The target is a phage tail protein from Sphingobacteriaceae, or possibly one domain of it.

Target sequence: MDAIYFNNTPAINYGVVFLEDTYKELRKPAKVKEGLTNNWPDQNGTERDVATRVLETRTLTVPIMVEGTSEADFNLKHQAFVDWIVTAGYFDLKVQRTNRIYRLIYSDVSDYKDYYDHCTFNLILFDDYPHLKTPYA

Starting minibinder: NNYDDENYLSEKIFENRFLFERGGYDFKVNLDKKKMKAYRDGKHYVLPKEFYERAKNYLKDGKVDKEKIKELLKEVIKKIEQ

Co-folded model of the target and the binder:
């Protein structure tokens, strides 16, 4: 069973289902922040400080569908999900398949398409805690 | 640009939902609800169950038999437009 929760609410309760490539997005490593470097003009390569290496925020692009069983049901689910996620602040995305809980915050939407009783769009999320390795179970 | 190509098929795969774009129509096959629908210009078309049953056979194991799906969707469009 490949469960995904927004906090303690199954994603499907908001009518939300995920594109299959979502797990690739969740797994991609964070970028290391720029540290001290020396690029001496008379030496090959770069000298780097390796004493501390810290991670940048990840920006995740998570394609979703929001669907209802009817236009009316879709309107209710769409409004409930959007109203919640835009104002939620940080939330936990609990992902069974990756065995991880991600602490994420909503930023933006891209590539929005509306059909009648469903829509698709990219949910743009920030992971300001890319160092956390909290297990799902 | 493949949108006007008669052989064009766009596909996106969500959890047990398969979305196709062909011939100016959008299609959704929902394996959980066992339904197939078509969409165009803010309208929807609930399709005979026989089309769902045929589509289901081309979507086994999360893989799409693209040539069979293209032929099926051409048939569906024909039925919608008659």
């Amino acid at each position: 069973m490949d469960a995904i929760y927004f906090n303690n609410t199954p994603a499907i309760n908001y009518g939300v289902v995920f594109l299959e490539d979502t797990y690739k997005e969740l797994r991609k490593p964070a970028k290391v922040k720029e540290g001290l470097t020396n690029n001496w003009p008379d030496q090959n390569g770069t000298e780097r400080d390796v004493a501390t290496r810290v991670l940048e925020t990840r920006t995740l692009t998570v394609p979703i569908m929001v669907e209802g069983t009817s236009e009316a049901d879709f309107n209710l689910k769409h409004q409930a999900f959007v109203d919640w996620i835009v104002t939620a602040g940080y939330f936990d995305l609990k992902v069974q398949r990756t065995n991880r809980i991600y602490r994420l915050i909503y930023s933006d939407v891209s590539d929005y398409k509306d059909y009648y009783d469903h829509c698709t769009f990219n949910l743009i999320l920030f992971d300001d805690y890319p160092h956390l390795k909290t297990p799902y179970a | 640009n493949n949108y006007d190509d008669e052989n064009y098929l766009s596909e996106k795969i969500f959890e047990n939902r398969f979305l196709f774009e062909r011939g100016g129509y959008d299609f959704k096959v929902n394996l959980d609800k066992k339904k197939m629908k078509a969409y165009r210009d803010g309208k929807h078309y609930v399709l005979p169950k026989e089309f769902y049953e045929r589509a289901k056979n081309y979507l086994k194991d999360g893989k799409v038999d693209k040539e069979k799906i293209k032929e099926l969707l051409k048939e569906v469009i024909k039925k919608i437009e008659q």

All structures and effects on binding described here are computed, not measured.

## Mutant 1

The binder takes three substitutions: Phe14 to Lys, Arg17 to Gln and Asp26 to Thr. Phe14 sits against the target's Val17, Phe18, Leu19, Ile64, Met65 and Thr120. Arg17 touches target Val17 and Met65 and forms a salt bridge with Glu67, while Asp26 lies against target Tyr115.

Predicted affinity falls sharply, and no reliable complex emerges. Putting a charge on a largely hydrophobic patch is a likely cause, though the substitutions cannot be separated.

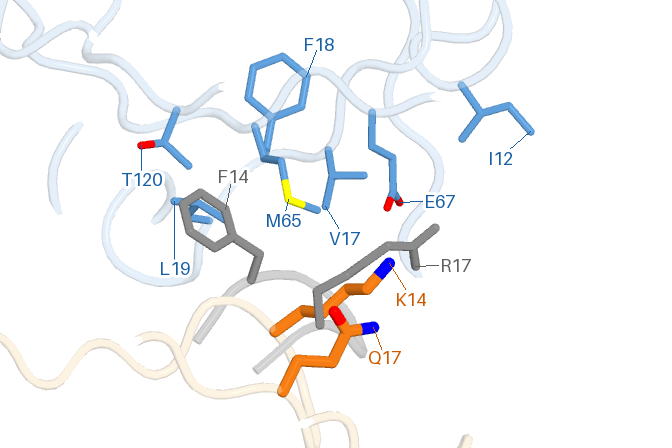
Phe14 to Lys and Arg17 to Gln near target Val17, Phe18, Met65 and Glu67, with old side chains gray, new ones orange and target residues blue. These views use one predicted model apiece and draw its polar contacts as dashes; the description keeps to bonds found in a majority of the models.

## Mutant 2

The only substitution is Tyr39 to Met. From the binder's fourth strand, Tyr39 rests against target Tyr115 through His118 and hydrogen-bonds to Asp117.

This mutant is predicted to bind far worse, and its placement is uncertain. The target loop probably needs tyrosine's flat ring, its hydroxyl or both, and methionine has neither.

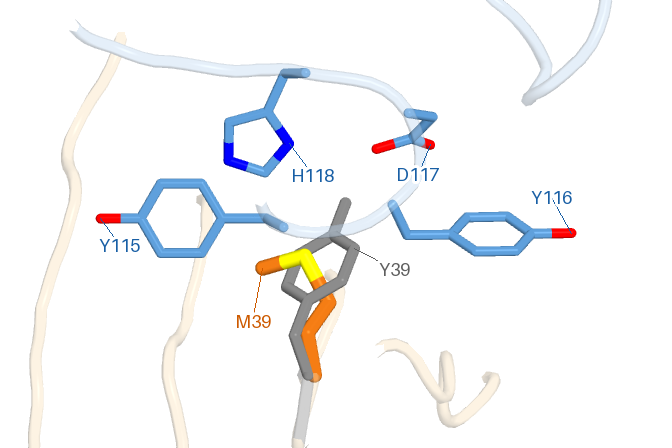
Tyr39 to Met, overlaid on the earlier pose, beside target Tyr115, Tyr116, Asp117 and His118.

## Mutant 3

This mutant combines Glu15 to Asp, Arg17 to Gln and His44 to Leu. Glu15, in a loop, makes a backbone hydrogen bond with target Phe18. Arg17 pairs with target Glu67, and His44 touches target Tyr116.

The combination is expected to hurt badly. Without a dependable model of the complex, the loss cannot be traced to one position.

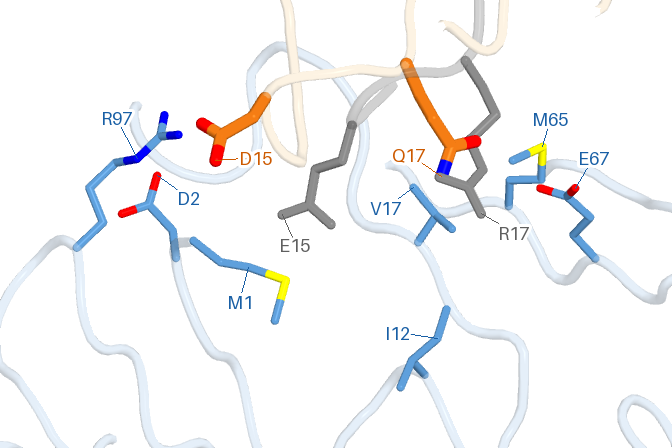
Arg17 to Gln and Glu15 to Asp near target Met1, Val17, Met65 and Glu67.

## Mutant 4

Arg22 to Ile alters a second-strand residue that has no lasting contact with the target.

Predicted affinity rises, and this becomes the running best. Ile22 makes no steady contact either, so the interface does not explain the gain. Branched side chains like isoleucine favor strands, which may steady the binder's sheet.

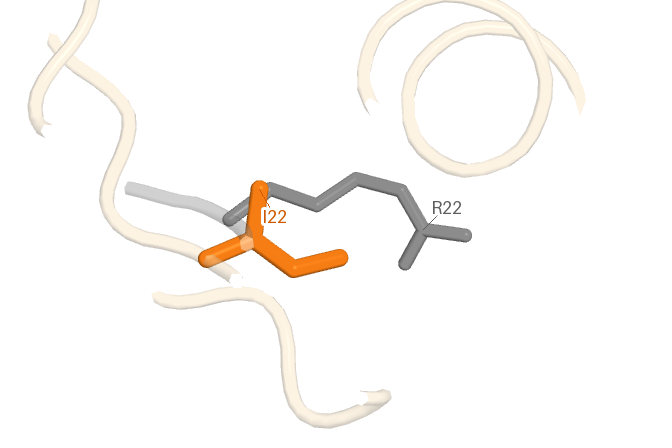
Arg22 to Ile, with no target residue close enough to show.

## Mutant 5

The substitutions are Glu11 to Tyr, Lys33 to Arg and Gly62 to Asn. Glu11 has no regular partner, while the loop residues Lys33 and Gly62 graze target Thr69 and Glu20, respectively.

The mutant is predicted to bind better, and all three are carried forward. Arg33 settles against target Thr69, while Tyr11 and Asn62 add no firm contact. Elsewhere, binder Lys28 gains a salt bridge to target Asp117, and binder Asn30 a hydrogen bond to target Glu67. These polar links may contribute, but no single substitution can be credited.

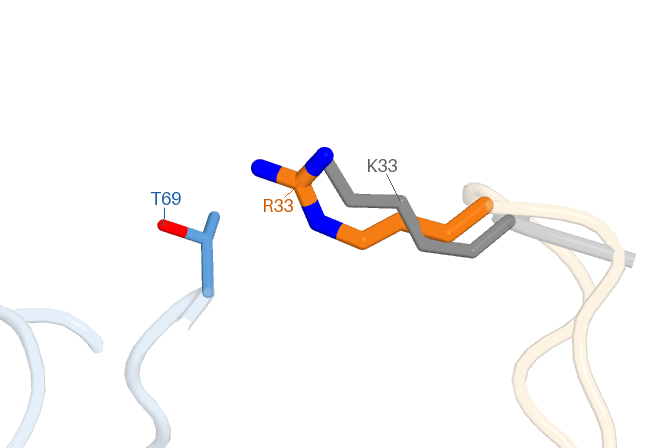
Lys33 to Arg beside target Thr69.

## Mutant 6

Next come Asp26 to Tyr, Asn30 to Tyr and Gly42 to Ile. Asp26 touches target Tyr115, Asn30 hydrogen-bonds to target Glu67, and Gly42 brushes target Tyr116.

Predicted affinity is far lower, with no trustworthy binding mode. Every new side chain is bulkier, so crowding is plausible, as is strain in a loop deprived of its glycine.

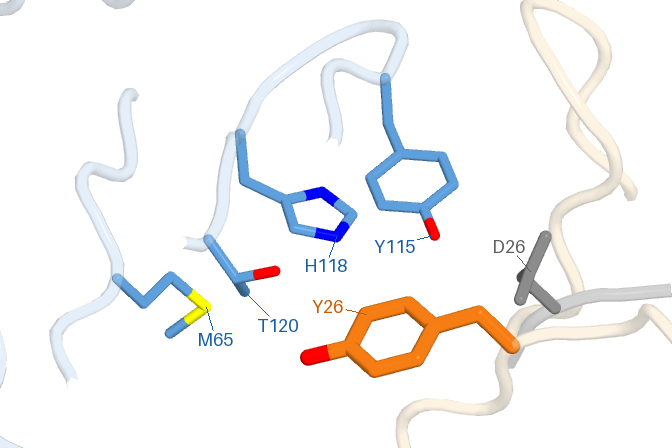
Asp26 to Tyr near target Met65, Tyr115, His118 and Thr120.

## Mutant 7

Asp26 to Tyr now comes with Asn16 to Ile and Arg33 to Asp. In the running best, Asp26 meets target Tyr115, Asn16 skims target Met1, and Arg33 lies against target Thr69.

This is expected to be a much weaker binder. Tyr26 still touches target Tyr115, but Ile16 and Asp33 have no steady partners. Binder Ile13 and Glu15 lose their backbone hydrogen bonds to target Glu20 and Phe18, suggesting that the edge of the binder's sheet slips out of place.

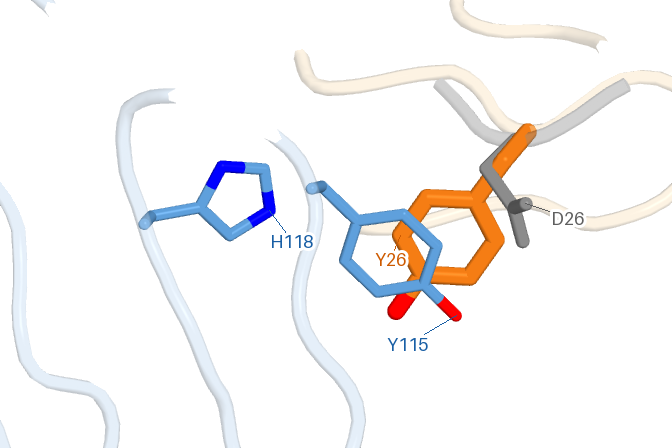
Asp26 to Tyr beside target Tyr115 and His118.

## Mutant 8

This mutant carries Phe14 to Asn, Glu15 to Asn and Lys28 to Asn. Phe14 covers the hydrophobic patch, and Glu15 contacts target Met1 and the Phe18 backbone. Lys28 touches target Met65 and His118 and forms salt bridges with Glu67 and Asp117.

Predicted affinity drops steeply, and the binder finds no convincing position. Short, neutral asparagine probably replaces neither the ring at 14 nor the long, charged side chain at 28.

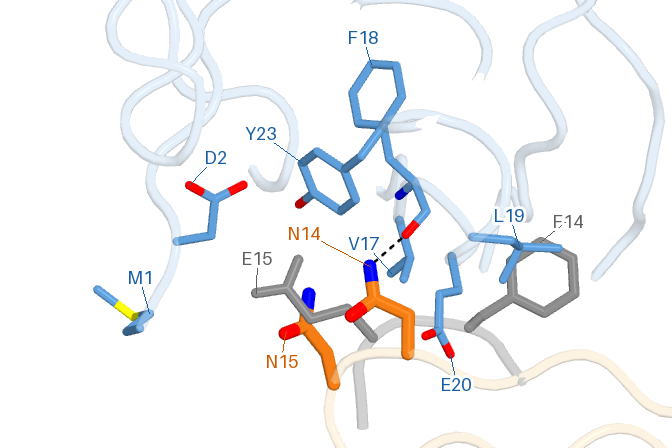
Phe14 to Asn and Glu15 to Asn near target Val17, Phe18, Leu19 and Glu20.

## Mutant 9

Here the substitutions are Phe14 to Glu, Asn16 to Asp and Tyr39 to Phe. Phe14 lies in the patch around target Met65, Asn16 grazes target Met1, and Tyr39 hydrogen-bonds to target Asp117.

The mutant is predicted to bind far worse and yields no reliable complex. Burying a carboxylate at 14 is likely costly. Phe39 also lacks the hydroxyl, but that effect is not isolated.

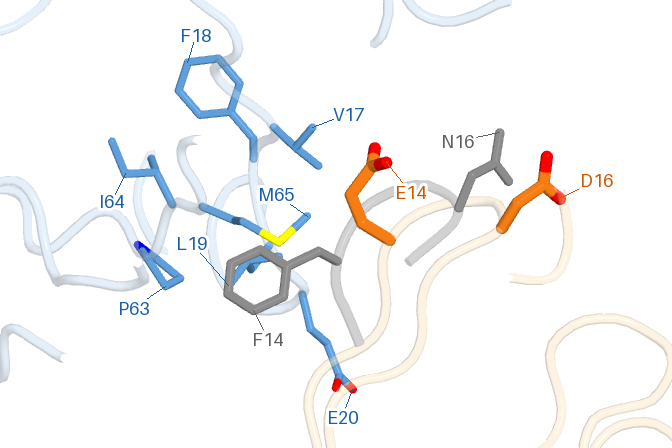
Phe14 to Glu and Asn16 to Asp near target Val17, Phe18, Leu19, Ile64 and Met65.

## Mutant 10

Arg17 to Glu joins Leu19 to Phe and Tyr39 to Leu. Arg17 pairs with target Glu67, binder Leu19 touches target Met65, and Tyr39 lies along target Tyr115, Tyr116 and His118.

Together they are expected to hurt severely, leaving the pose unresolved. Glu17 may repel target Glu67, though losing Tyr39 could suffice, judging by mutant 2.

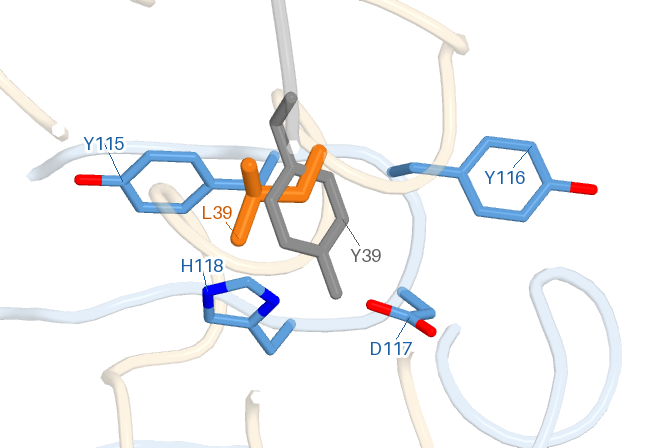
Tyr39 to Leu, overlaid on the earlier pose, beside target Tyr115, Tyr116, Asp117 and His118.

## Mutant 11

The substitutions are Ile13 to Val, Glu15 to Leu and His44 to Asn. Ile13 rests against target Glu20 and hydrogen-bonds to its backbone. Glu15 contacts target Met1 and Phe18, and His44 meets target Tyr116.

Predicted affinity is much lower, and no dependable complex forms. The cause is unclear, since all three replacements can still make backbone bonds. Lost side-chain contact at 13 or 44 is one possibility.

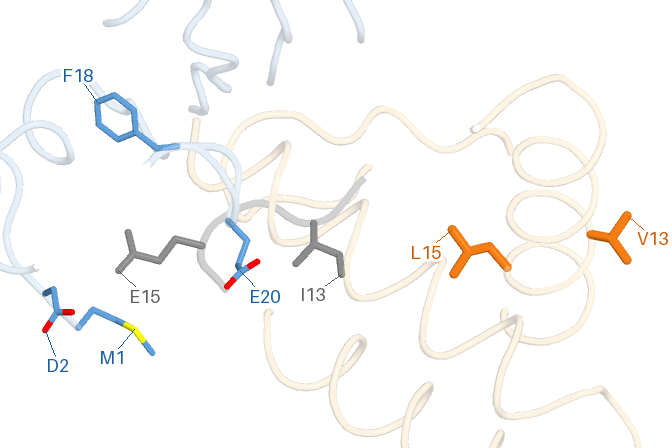
Glu15 to Leu and Ile13 to Val, overlaid on the earlier pose, near target Met1, Phe18 and Glu20.

## Mutant 12

This mutant has Glu15 to Asp, Arg17 to Lys and Lys28 to Leu. Glu15 bonds to the target's Phe18 backbone, Arg17 and Lys28 both pair with target Glu67, and Lys28 also reaches target Asp117.

It is expected to be a weaker binder. Lys17 keeps its salt bridge, but Asp15 loses the backbone bond and Leu28 retains only target His118. A new salt bridge from binder Glu21 to target Lys113 apparently fails to compensate. Losing the charge between two target acids may be the main cost.

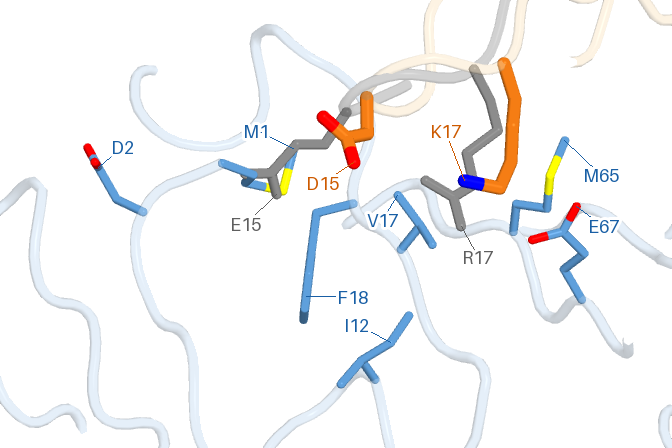
Arg17 to Lys and Glu15 to Asp near target Met1, Phe18, Met65 and Glu67.

## Mutant 13

Phe14 to Tyr adds a hydroxyl to the ring that sits in the target's hydrophobic patch.

Predicted affinity is about the same, and the running best keeps Phe14. Tyr14 loses target Val17 but holds Phe18, Leu19, Ile64, Met65 and Thr120. The ring seems to be what matters, with the hydroxyl merely tolerated.

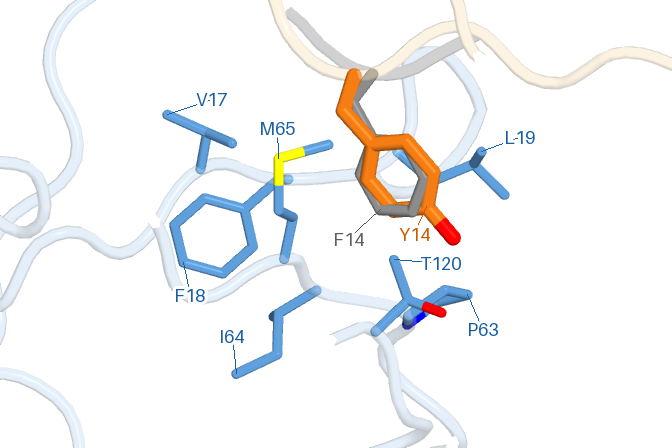
Phe14 to Tyr among target Val17, Phe18, Leu19, Ile64, Met65 and Thr120.

## Mutant 14

The binder receives Asp4 to Tyr, Arg17 to Ser and Asp32 to Glu. Neither aspartate has a steady partner, whereas Arg17 touches target Val17 and Met65 and pairs with Glu67.

Predicted affinity hardly changes, and the running best stands. Tyr4 makes no steady contact, Ser17 only grazes target Met65, and Glu32 approaches the like-charged target Glu67. Binder Asn16 now touches target Val17 and hydrogen-bonds to Glu67, perhaps filling in for arginine. The salt bridge from 17 appears dispensable.

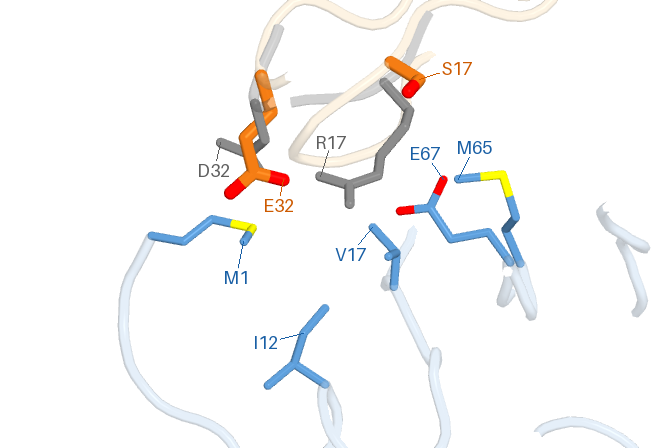
Arg17 to Ser and Asp32 to Glu near target Val17, Met65 and Glu67.

## Mutant 15

Arg17 to Tyr, on its own, replaces the side chain that reaches across target Val17 and Met65 to Glu67.

The substitution is expected to hurt greatly, and the complex cannot be modelled reliably. Since serine is tolerated in mutant 14, the rigid ring's bulk is a likelier problem than the missing charge.

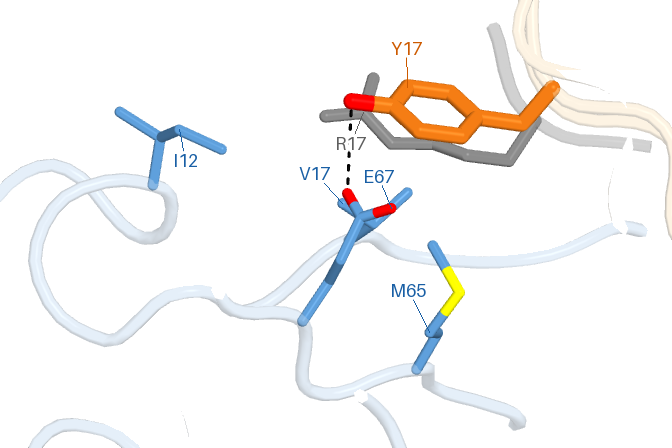
Arg17 to Tyr near target Ile12, Val17, Met65 and Glu67.

## Mutant 16

This mutant combines Asn2 to Ser, Glu15 to Gly and Arg17 to Thr. Asn2 has no lasting target contact, Glu15 meets target Met1 and the Phe18 backbone, and Arg17 pairs with target Glu67.

Predicted affinity is higher, making this the running best. Ser2 stays uninvolved, Gly15 gives up the backbone bond and only brushes target Val17 and Phe18, and Thr17 rests against target Met65. Binder Lys12 gains contact with target Leu19, binder Leu19 reaches target His118, and binder Asp26 hydrogen-bonds to target Tyr115. A flexible glycine and a compact, strand-favoring threonine may let the sheet seat better, though their effects are not separated.

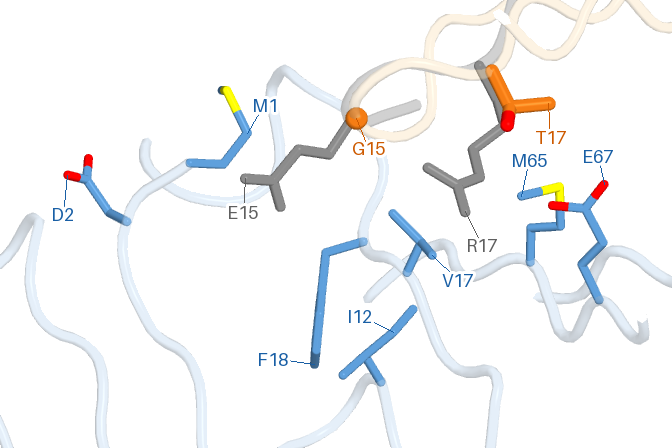
Glu15 to Gly and Arg17 to Thr near target Val17, Phe18, Met65 and Glu67.

## Mutant 17

Asn16 to Asp, Asn57 to Glu and Ile80 to Leu alter a loop and two helices. None of these residues now has a steady target contact.

The mutant is predicted to bind about as well as the running best and is not kept. The new side chains also lack steady partners, and an added hydrogen bond from binder Thr17 to target Glu67 brings no evident benefit.

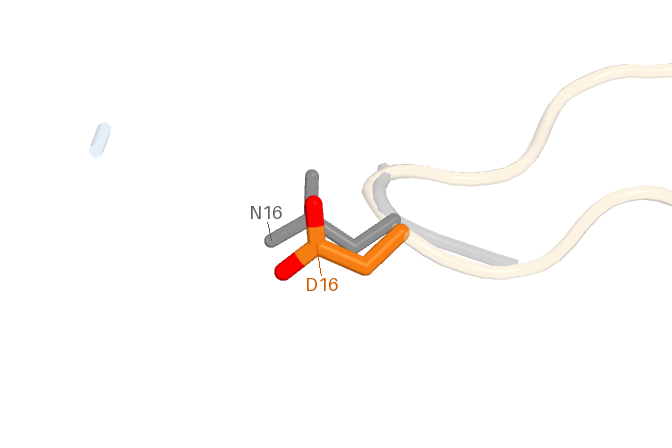
Asn16 to Asp, with no target residue close enough to show.

## What the target wants

The best design overall is mutant 16, predicted to bind far better than the start. It carries Asn2 to Ser, Glu11 to Tyr, Glu15 to Gly, Arg17 to Thr, Arg22 to Ile, Lys33 to Arg and Gly62 to Asn.

Final sequence: NSYDDENYLSYKIFGNTFLFEIGGYDFKVNLDRKKMKAYRDGKHYVLPKEFYERAKNYLKDNKVDKEKIKELLKEVIKKIEQ

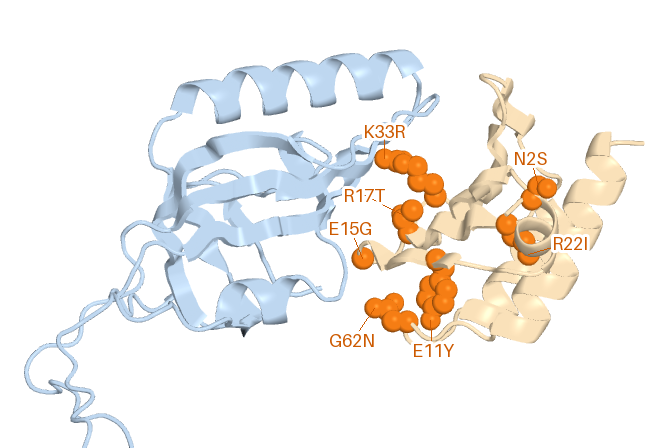
The final complex, with the target pale blue, the binder pale orange and side chains that differ from the start as orange spheres.

The predictions favor an aromatic ring at binder position 14, Phe or Tyr, on the hydrophobic patch around target Phe18, Leu19, Ile64 and Met65. Beside it, binder Ile13 pairs its backbone with target Glu20. They also favor Tyr39 along target Tyr115 through His118, with its hydrogen bond to Asp117.

The target's acids appear to suit positive and polar partners: Lys28 between Glu67 and Asp117, Asn30 at Glu67 and Lys37 at Asp117. The best design also keeps Asp26 and His44 against target Tyr115 and Tyr116, and adds Arg33 at target Thr69, though none is tested alone. Compact Thr17 is favored in the company of Gly15, and Ile22 appears to help from outside the interface.

The predictions argue most directly against Met at 39 and Tyr at 17. With less certainty, because other substitutions accompany them, they also disfavor charged or small polar residues at 14, other replacements for Tyr39, Tyr at 26 and removal of the charge at 28.